Nanobody substitutions against a DUF3168 domain-containing protein

The target is a DUF3168 domain-containing protein from Bacillota, possibly a single domain of it. The site combines exposed strand residues with neighbouring loops, and the binder is a 116-residue nanobody (VHH).

Target sequence: MNVRERLIAALAPMGLEVRLQGSIAENEPLPESFLTYFIVDSPDGNSYEDGPLVSYIRIQLVLYSTKMSFLNSLPQQIFVACRNAGFIRDSRGRDLGYEGDHYGWSMNFITTERNF

Starting nanobody: QVQLQESGGGLVQPGGSLRLSCAASGDVSSIRQRGWYRQSPGKQRELVATISNDGTTEHVYSVKGRFTISRENAKNAWYLQMNSLKPEDTGVYYCHAMKGRIRASWGQGTQVTVSS

In silico complex, binder last:
Amino acid sequence: MNVRERLIAALAPMGLEVRLQGSIAENEPLPESFLTYFIVDSPDGNSYEDGPLVSYIRIQLVLYSTKMSFLNSLPQQIFVACRNAGFIRDSRGRDLGYEGDHYGWSMNFITTERNF
Amino acid sequence: QVQLQESGGGLVQPGGSLRLSCAASGDVSSIRQRGWYRQSPGKQRELVATISNDGTTEHVYSVKGRFTISRENAKNAWYLQMNSLKPEDTGVYYCHAMKGRIRASWGQGTQVTVSS
């Protein structure tokens, strides 16, 4: 299971729509609460000719909601779900403020993926 | 609103090069980040490279050293120079512009096929 699939599976129990960052059109209606993700490869930490290669993958996950009560409770649940799926927290959560009616809370992770 | 149009796709042999162009029109002063994504057959759309307004670039590891994103402010355009192309680079390439953190504009896509 690749990193994207592993992330989406870990988040499924939250019951929130999960979208690739930047996939939402300018006029698209938004759910009350949703998640976006952004996945960027980093340079491999272990790159060797005959062994498995490992990529370090950075993930930015953002919880957007019109309800502040979700922002008080869901980040911890999301962090636990992602940690159980092998995502290591890269930084503390960060307040992004409002965009339109939605308040954003970012959560950054690192994980590894074997290359073939 | 922002409108995006890609050009420069095509068929090329492994090891070859292509240069993709994205022309932006409309409310281009609102764009905060520019990028390229791609979608391979049977896969989800994925990031390839980004360029920020200050000129900072990021490339995913699978294309680092082979692909280069660049920007031409005077023409409201950005580019993806693709060198040392491999069959796994085959897919539809989309230019991408974000005005904030949630909403984005996409081009219609240009096909890149790397085949012998």

Numbering runs sequentially along each chain, without an antibody scheme. At the start, the binder's third complementarity-determining region (CDR3) lies along the target loop from Gln21 to Leu30, while framework residues Leu47 and Tyr61 rest on target Phe38 and Asp41, respectively.

All structures here are computed, as is every verdict on whether binding rises, falls or holds; nothing is measured. Each trial modifies the best design so far, called the parent sequence, and substitutions are always in the binder.

Trial 1. Following Thr50Lys, Glu58Tyr and Ala104Gly, the complex shows improved predicted binding. In CDR2, Lys50 lies against target Phe38, which the shorter threonine only grazes. Tyr58 trades glutamate's salt bridge with target Arg58 for packing on Val40 and hydrogen bonding to Asp41. In CDR3, Gly104 keeps alanine's backbone hydrogen bond to target Ile24 and adds one to Gly22, while binder Arg101 and Ile102 gain backbone bonds to the same loop. Removing the methyl group may let the chains pair more closely, though the credit cannot be divided. All three substitutions are carried forward.

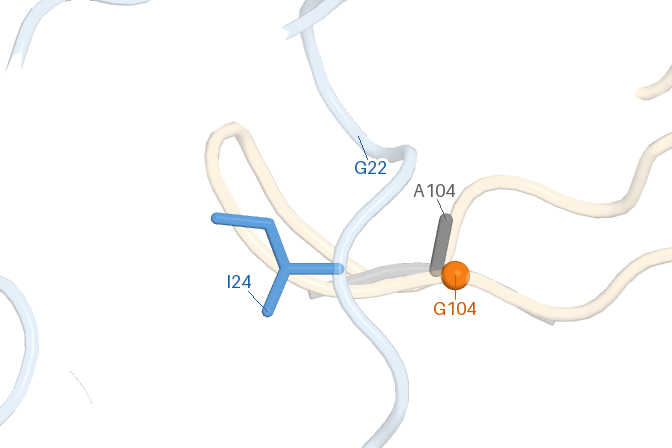
Ala104Gly, with the old side chain in gray, the new residue in orange, and target Gly22 and Ile24 in blue. Only one of the repeated predictions is pictured each time, with dashes for its possible hydrogen bonds; a bond that most other predictions lack is treated as absent in the text.

Trial 2. The Tyr58Leu, Arg103Ile variant is predicted to bind more tightly than the parent sequence. Leu58 stays on target Val40 but gives up the hydrogen bonding to Asp41. In CDR3, Arg103 lies across target Ile24, Glu26 and Leu30 and bonds to the backbone of Ala25 and Glu28, whereas isoleucine touches only Glu26. Binder His96 gains packing on target Gly22, but the contacts alone do not explain the improvement. Perhaps compact nonpolar side chains cost less to desolvate and hold still. Both substitutions join the parent sequence.

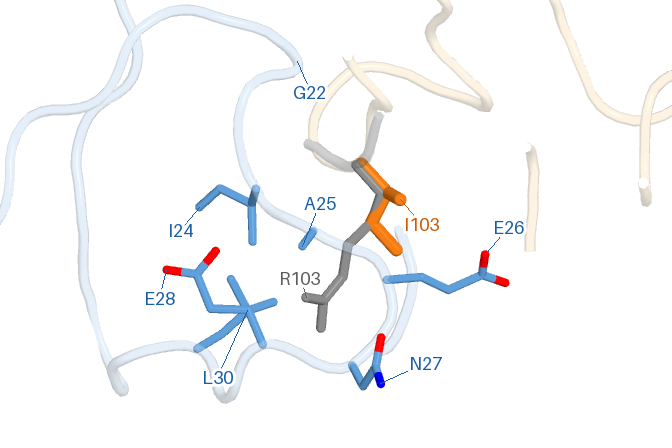
Arg103Ile beside target Ile24, Ala25, Glu26, Glu28 and Leu30.

Trial 3. Met98Tyr with Gly104Thr, compared with the parent sequence, produces far looser predicted binding. In the parent, Met98 of CDR3 covers target Gln21 and Gly22, and Gly104 pairs with that loop's backbone. The variant cannot be placed reliably, so its contacts are unknown. A rigid ring or a branched side chain could crowd this close approach. Neither is kept.

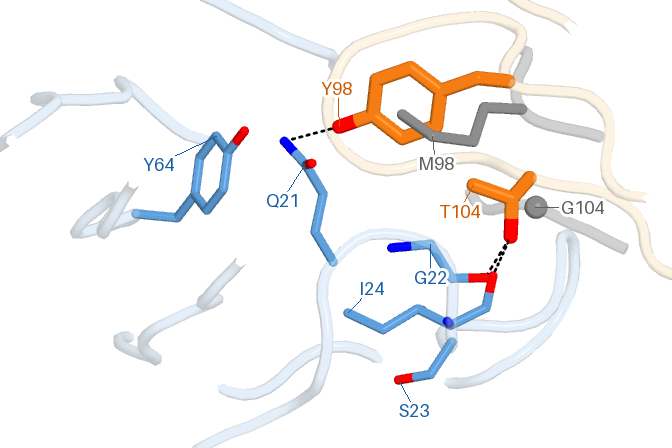
Met98Tyr and Gly104Thr near target Gln21, Gly22 and Ile24.

Trial 4. The Ile103Trp, Ser105Ala variant is predicted to be affinity-preserving. Tryptophan extends the contact from target Glu26 to target Ile24, Leu30, Glu99 and Gly100, while binder position 105 only brushes target Gly22 as either serine or alanine. Covering more surface brings no evident advantage in this pairing, and the parent sequence stands.

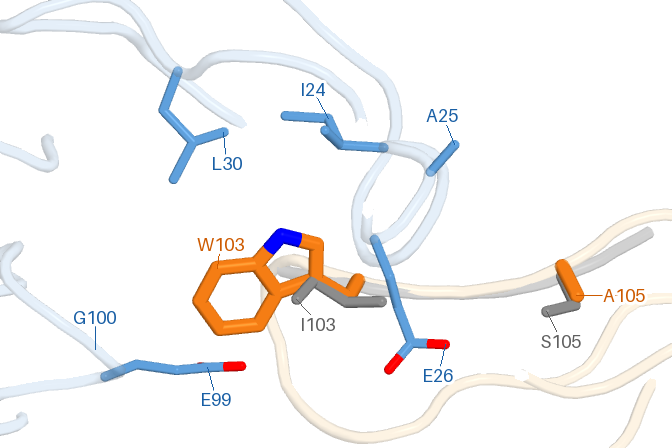
Ile103Trp and Ser105Ala with target Ile24, Glu26, Leu30 and Glu99.

Trial 5. Following His59Phe and Met98Thr, the complex shows essentially unchanged predicted binding. His59 in CDR2 has no stable partner, and phenylalanine there hardly reaches target Asp41. Thr98 retains methionine's contact with target Gly22 but loses Gln21, suggesting that position 98 can manage with a shorter side chain. Neither substitution is adopted.

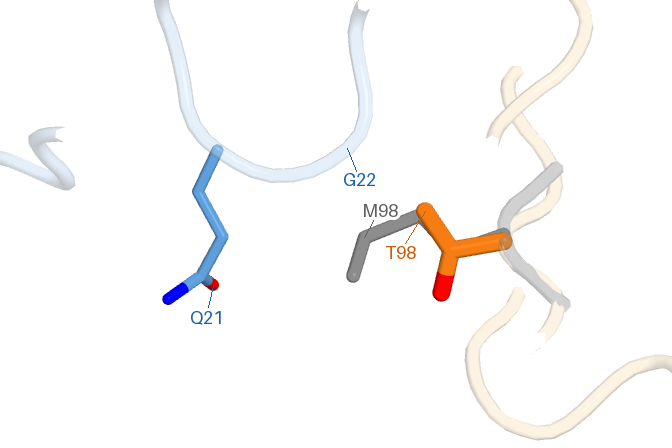
Met98Thr next to target Gln21 and Gly22.

Trial 6. The Leu58Asn, Arg101Phe, Gly104Ser variant is expected to bind much less tightly than the parent sequence and is dropped. The replaced residues normally meet the target at Val40, at Leu96 and Glu99, and along the Gly22 loop. With no dependable model of the new complex, the loss cannot be traced to any one of these places.

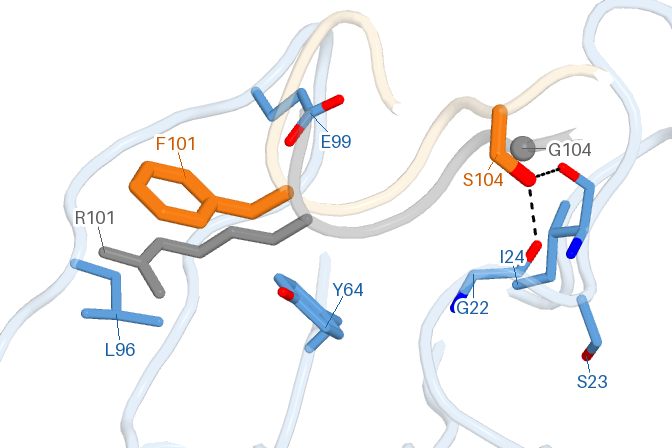
Arg101Phe and Gly104Ser with target Gly22, Ile24, Leu96 and Glu99.

Trial 7. Ile102Tyr with Gly104His produces far looser computed binding, so the parent sequence stays. Binder Ile102 sits among target Ile24, Leu30, Phe34 and Tyr64, a hydrophobic cluster well suited to an aliphatic side chain. The variant's placement is uncertain, but tyrosine may be too large for that space, and histidine may obstruct the backbone pairing beside it.

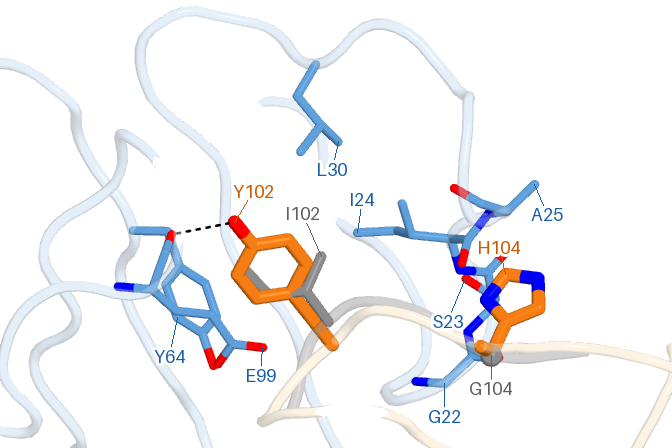
Ile102Tyr and Gly104His near target Gly22, Ile24, Leu30 and Tyr64.

Trial 8. The Gly100Tyr, Ile102Ala variant is predicted to be strongly affinity-lowering and is set aside. Tyr100 leans on target Glu99, which glycine scarcely reaches. Ala102 still touches target Phe34 and Tyr64, but loses packing against Ile24, Leu30 and Glu99, along with its backbone bond to Glu99. An underfilled hydrophobic cluster is a plausible cause, although replacing glycine could also strain CDR3.

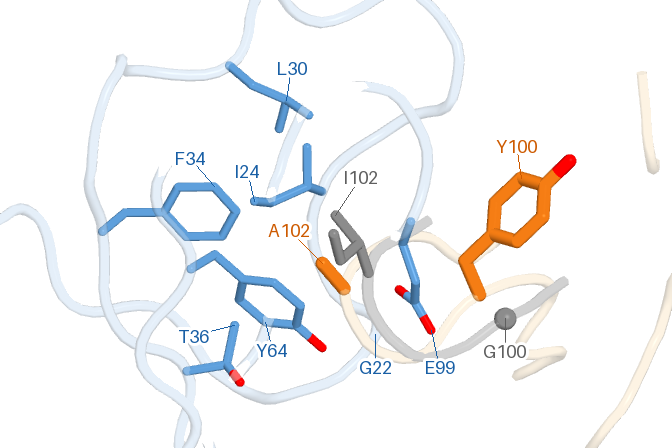
Gly100Tyr and Ile102Ala with target Ile24, Leu30, Phe34, Tyr64 and Glu99.

Trial 9. Following Arg101Gly, Ile103Leu and Gly104Ser, the complex shows severely impaired predicted binding. No trustworthy arrangement emerges to explain it. Glycine at 101 removes the side chain from a residue that rests on target Leu96 and may loosen CDR3, leucine reshapes the residue facing target Glu26, and serine adds bulk where the backbones meet. None is retained.

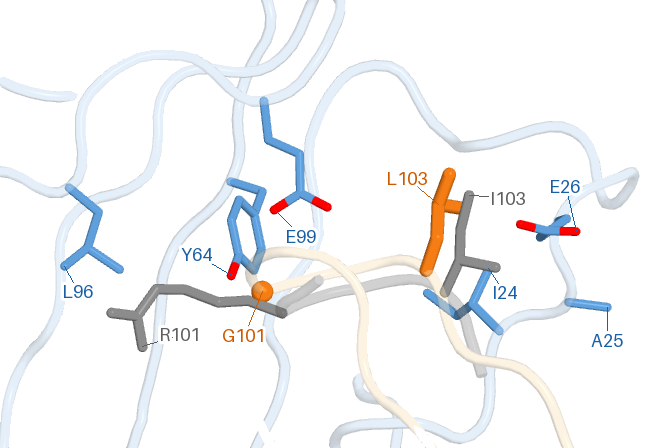
Arg101Gly and Ile103Leu near target Glu26, Leu96 and Glu99.

Trial 10. The Gly100Tyr, Arg101Leu variant is modelled as binding much less tightly than the parent sequence and is discarded. Tyr100 again gains packing on target Glu99. Leu101 preserves the backbone bonds to target Gly22 and Glu99, but contacts Gln21 instead of Leu96. Arginine's reach, or its positive charge near acidic Glu99, may matter, though the tyrosine could equally be responsible.

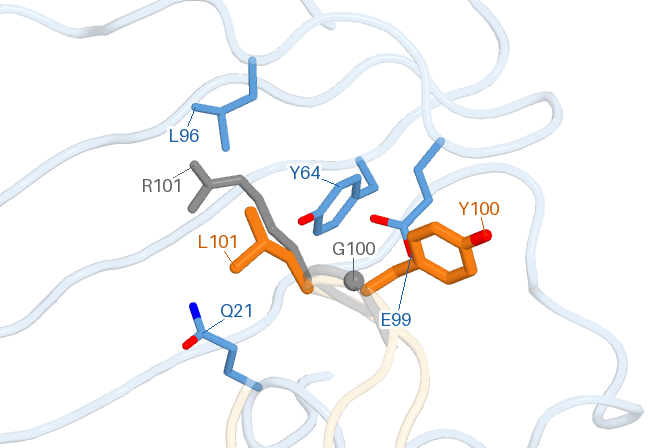
Gly100Tyr and Arg101Leu with target Gln21, Tyr64, Leu96 and Glu99.

Trial 11. Leu58Asn with Ile103Arg produces far looser predicted binding than the parent sequence, which remains in place. Asn58 leaves target Val40 and instead bonds through its backbone to Asp44. Arg103 recovers its hydrogen bonds to the backbone of target Ala25 and Glu28, while binder Ile102 loses its bond to target Glu99. The added polar contacts apparently fail to compensate, and losing the nonpolar cover on Val40 may be part of the cost.

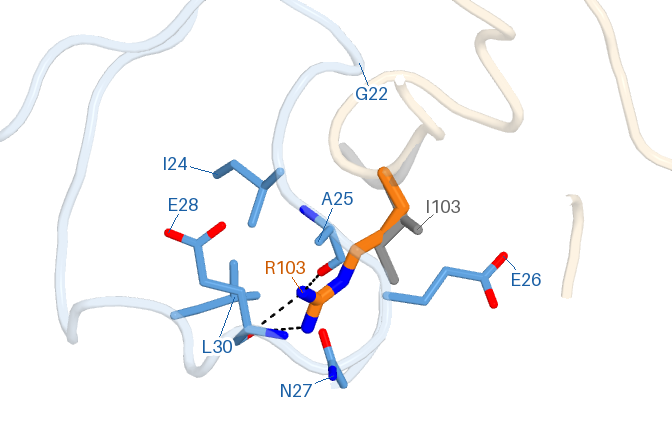
Ile103Arg beside target Ile24, Ala25, Glu26, Glu28 and Leu30.

Trial 12. The Lys50Thr, Arg101Phe variant is computed to be affinity-lowering and is not kept. Threonine gives up most of lysine's contact with target Phe38. Phe101 behaves like the earlier leucine, holding its backbone bonds while shifting from target Leu96 to Gln21. Both positions may benefit from a long, flexible side chain, but their effects are not separated here.

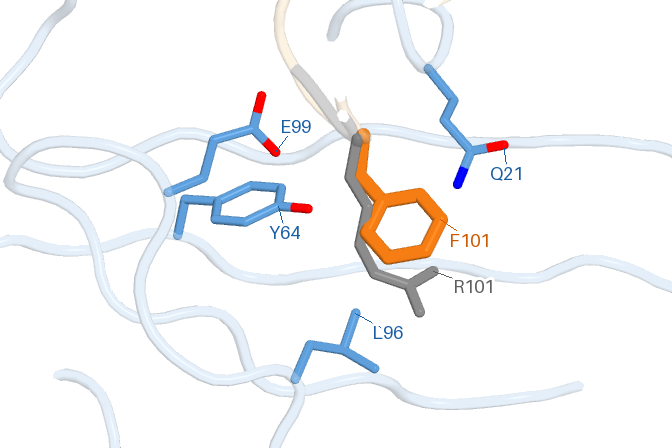
Arg101Phe with target Gln21, Tyr64, Leu96 and Glu99.

Trial 13. Following Ile103Lys and Gly104Ser, the complex shows greatly impaired predicted binding. Lys103 adds hydrogen bonds to the backbone of target Ala25, Glu26 and Glu28. Ser104 stays paired with target Ile24, but now bonds to Gly22 through its side chain instead of its backbone. Elsewhere, binder Lys50, His96 and Met98 lose packing on target Phe38, Gly22 and Gln21, respectively, hinting that the interface shifts to make room. The parent sequence is retained.

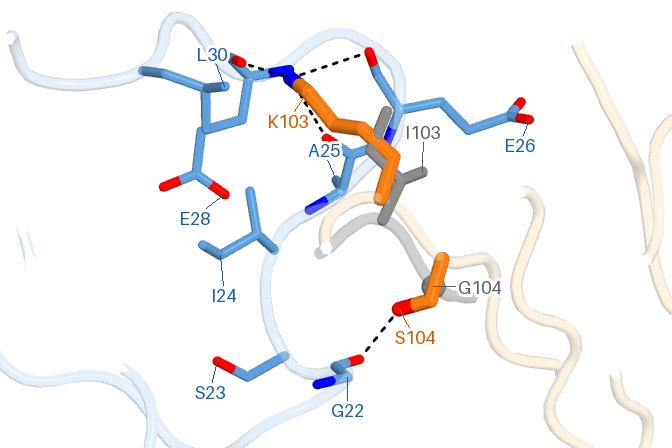
Ile103Lys and Gly104Ser along target Gly22, Ile24, Ala25, Glu26 and Glu28.

Trial 14. The Gly100Ser, Gly104Asp variant is predicted to bind far less tightly than the parent sequence and goes no further. Its bound geometry is unresolved. Aspartate would bring bulk and negative charge close to the backbone carbonyls of target Gly22 and Ile24, which is probably unfavorable, and losing either glycine could restrict the shape of CDR3.

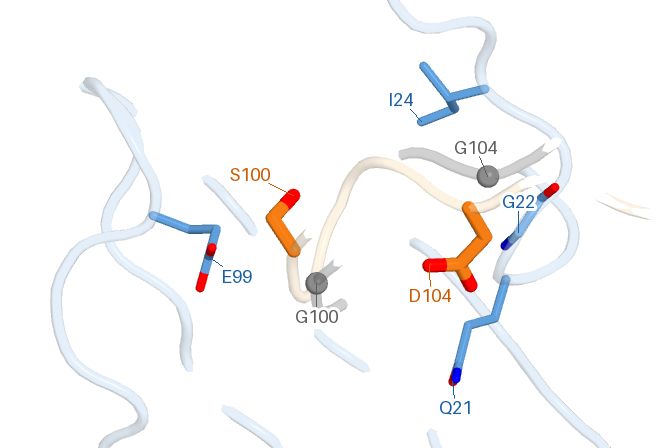
Gly100Ser and Gly104Asp near target Gly22, Ile24 and Glu99.

Trial 15. Ile103Arg with Gly104Ala, which restores the starting CDR3, produces much looser predicted binding. Arg103 again bonds to the target loop, and binder Ser105 bonds to target Glu26. However, positions 101 and 104 both lose their backbone pairing with target Gly22. Since CDR2 is untouched, this supports the value of Ile103 and Gly104 as a pair, and both stay.

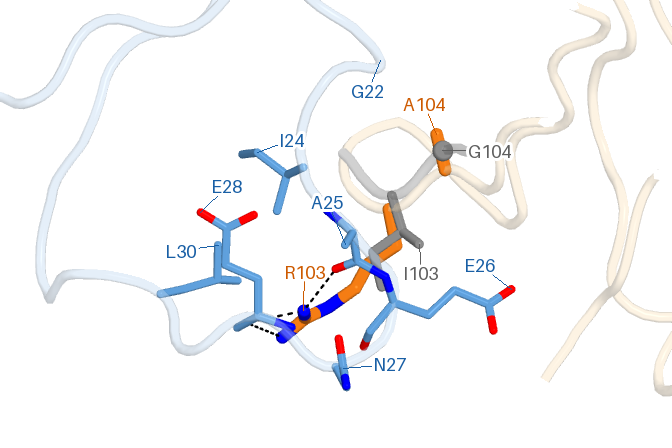
Ile103Arg and Gly104Ala with target Gly22, Ile24, Glu26 and Leu30.

Trial 16. The Arg101Ser, Ser105Asp variant is expected to be strongly affinity-lowering and is not adopted. Ser101 maintains the backbone bonds but no longer reaches target Leu96, and Asp105 loses serine's faint contact with target Gly22. Both substitutions also make CDR3 more negative near target Glu26 and Glu99, so electrostatics may compound the lost packing.

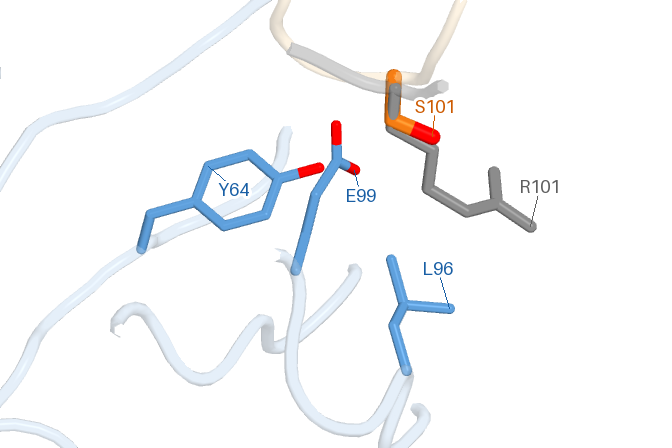
Arg101Ser near target Tyr64, Leu96 and Glu99.

Trial 17. Following Met98Leu, Arg101Asp and Gly104Arg, the complex shows sharply impaired computed binding. The model is too uncertain to assign contacts. Leucine is a mild change beside target Gln21, but Asp101 could repel target Glu99, and Arg104 seems hard to fit against the Gly22 loop. The parent sequence is unchanged.

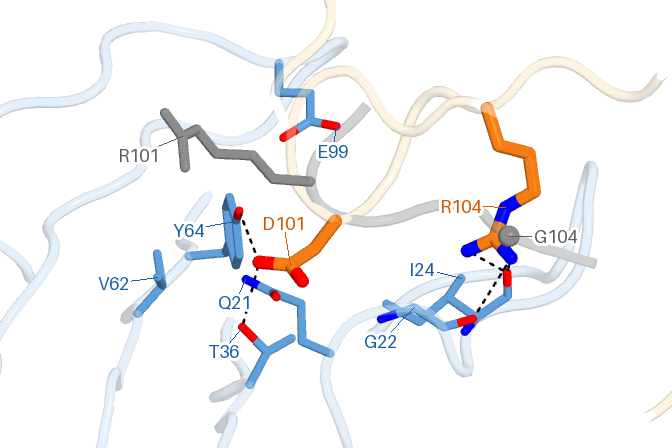
Arg101Asp and Gly104Arg with target Gln21, Gly22, Ile24, Tyr64 and Glu99.

Trial 18. The Lys99Gln, Gly100Phe, Gly104Ser variant is predicted to bind much less tightly than the parent sequence and is set aside. Neutral glutamine cannot reproduce the salt bridge from binder Lys99 to target Glu26, and both CDR3 glycines acquire side chains. Any of these could contribute, but there is no reliable structure to distinguish them.

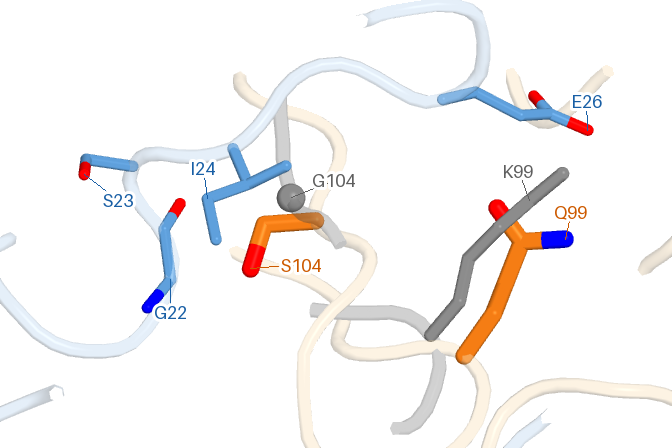
Lys99Gln and Gly104Ser beside target Gly22, Ile24 and Glu26.

The best design overall comes from trial 2. It carries Thr50Lys, Glu58Leu, Arg103Ile and Ala104Gly and is predicted to bind far better than the starting nanobody, with moderate confidence in the modelled interface.

Final sequence: QVQLQESGGGLVQPGGSLRLSCAASGDVSSIRQRGWYRQSPGKQRELVAKISNDGTTLHVYSVKGRFTISRENAKNAWYLQMNSLKPEDTGVYYCHAMKGRIIGSWGQGTQVTVSS

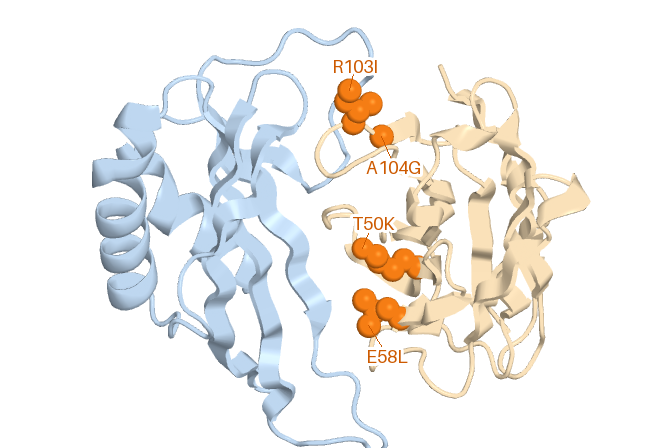
The whole final complex, with the target in pale blue, the binder in pale orange and side chains that differ from the start as orange spheres.

Against this target, the predictions favor a CDR3 that pairs backbone to backbone with target Gly22 and Ile24. That points to glycine at binder position 104, and to isoleucine at 102 to fill the cluster of target Ile24, Leu30, Phe34 and Tyr64. Long, positive side chains appear to suit positions 101 and 99, where arginine reaches target Leu96 and lysine pairs with target Glu26. On the target's strand, the favored arrangement places binder Leu47 and Lys50 against Phe38, and a nonpolar Leu58 against Val40.

There seems to be latitude at binder positions 59, 98 and 105, and 103 accepts isoleucine or tryptophan. The predictions disfavor variants that replace Gly100 or Gly104, resize Ile102, remove Arg101, put asparagine at 58 or add acidic residues to CDR3, and extra hydrogen bonds from a basic residue at 103 do not rescue the variants that carry one. Because every trial combines substitutions, these preferences for individual positions remain inferences.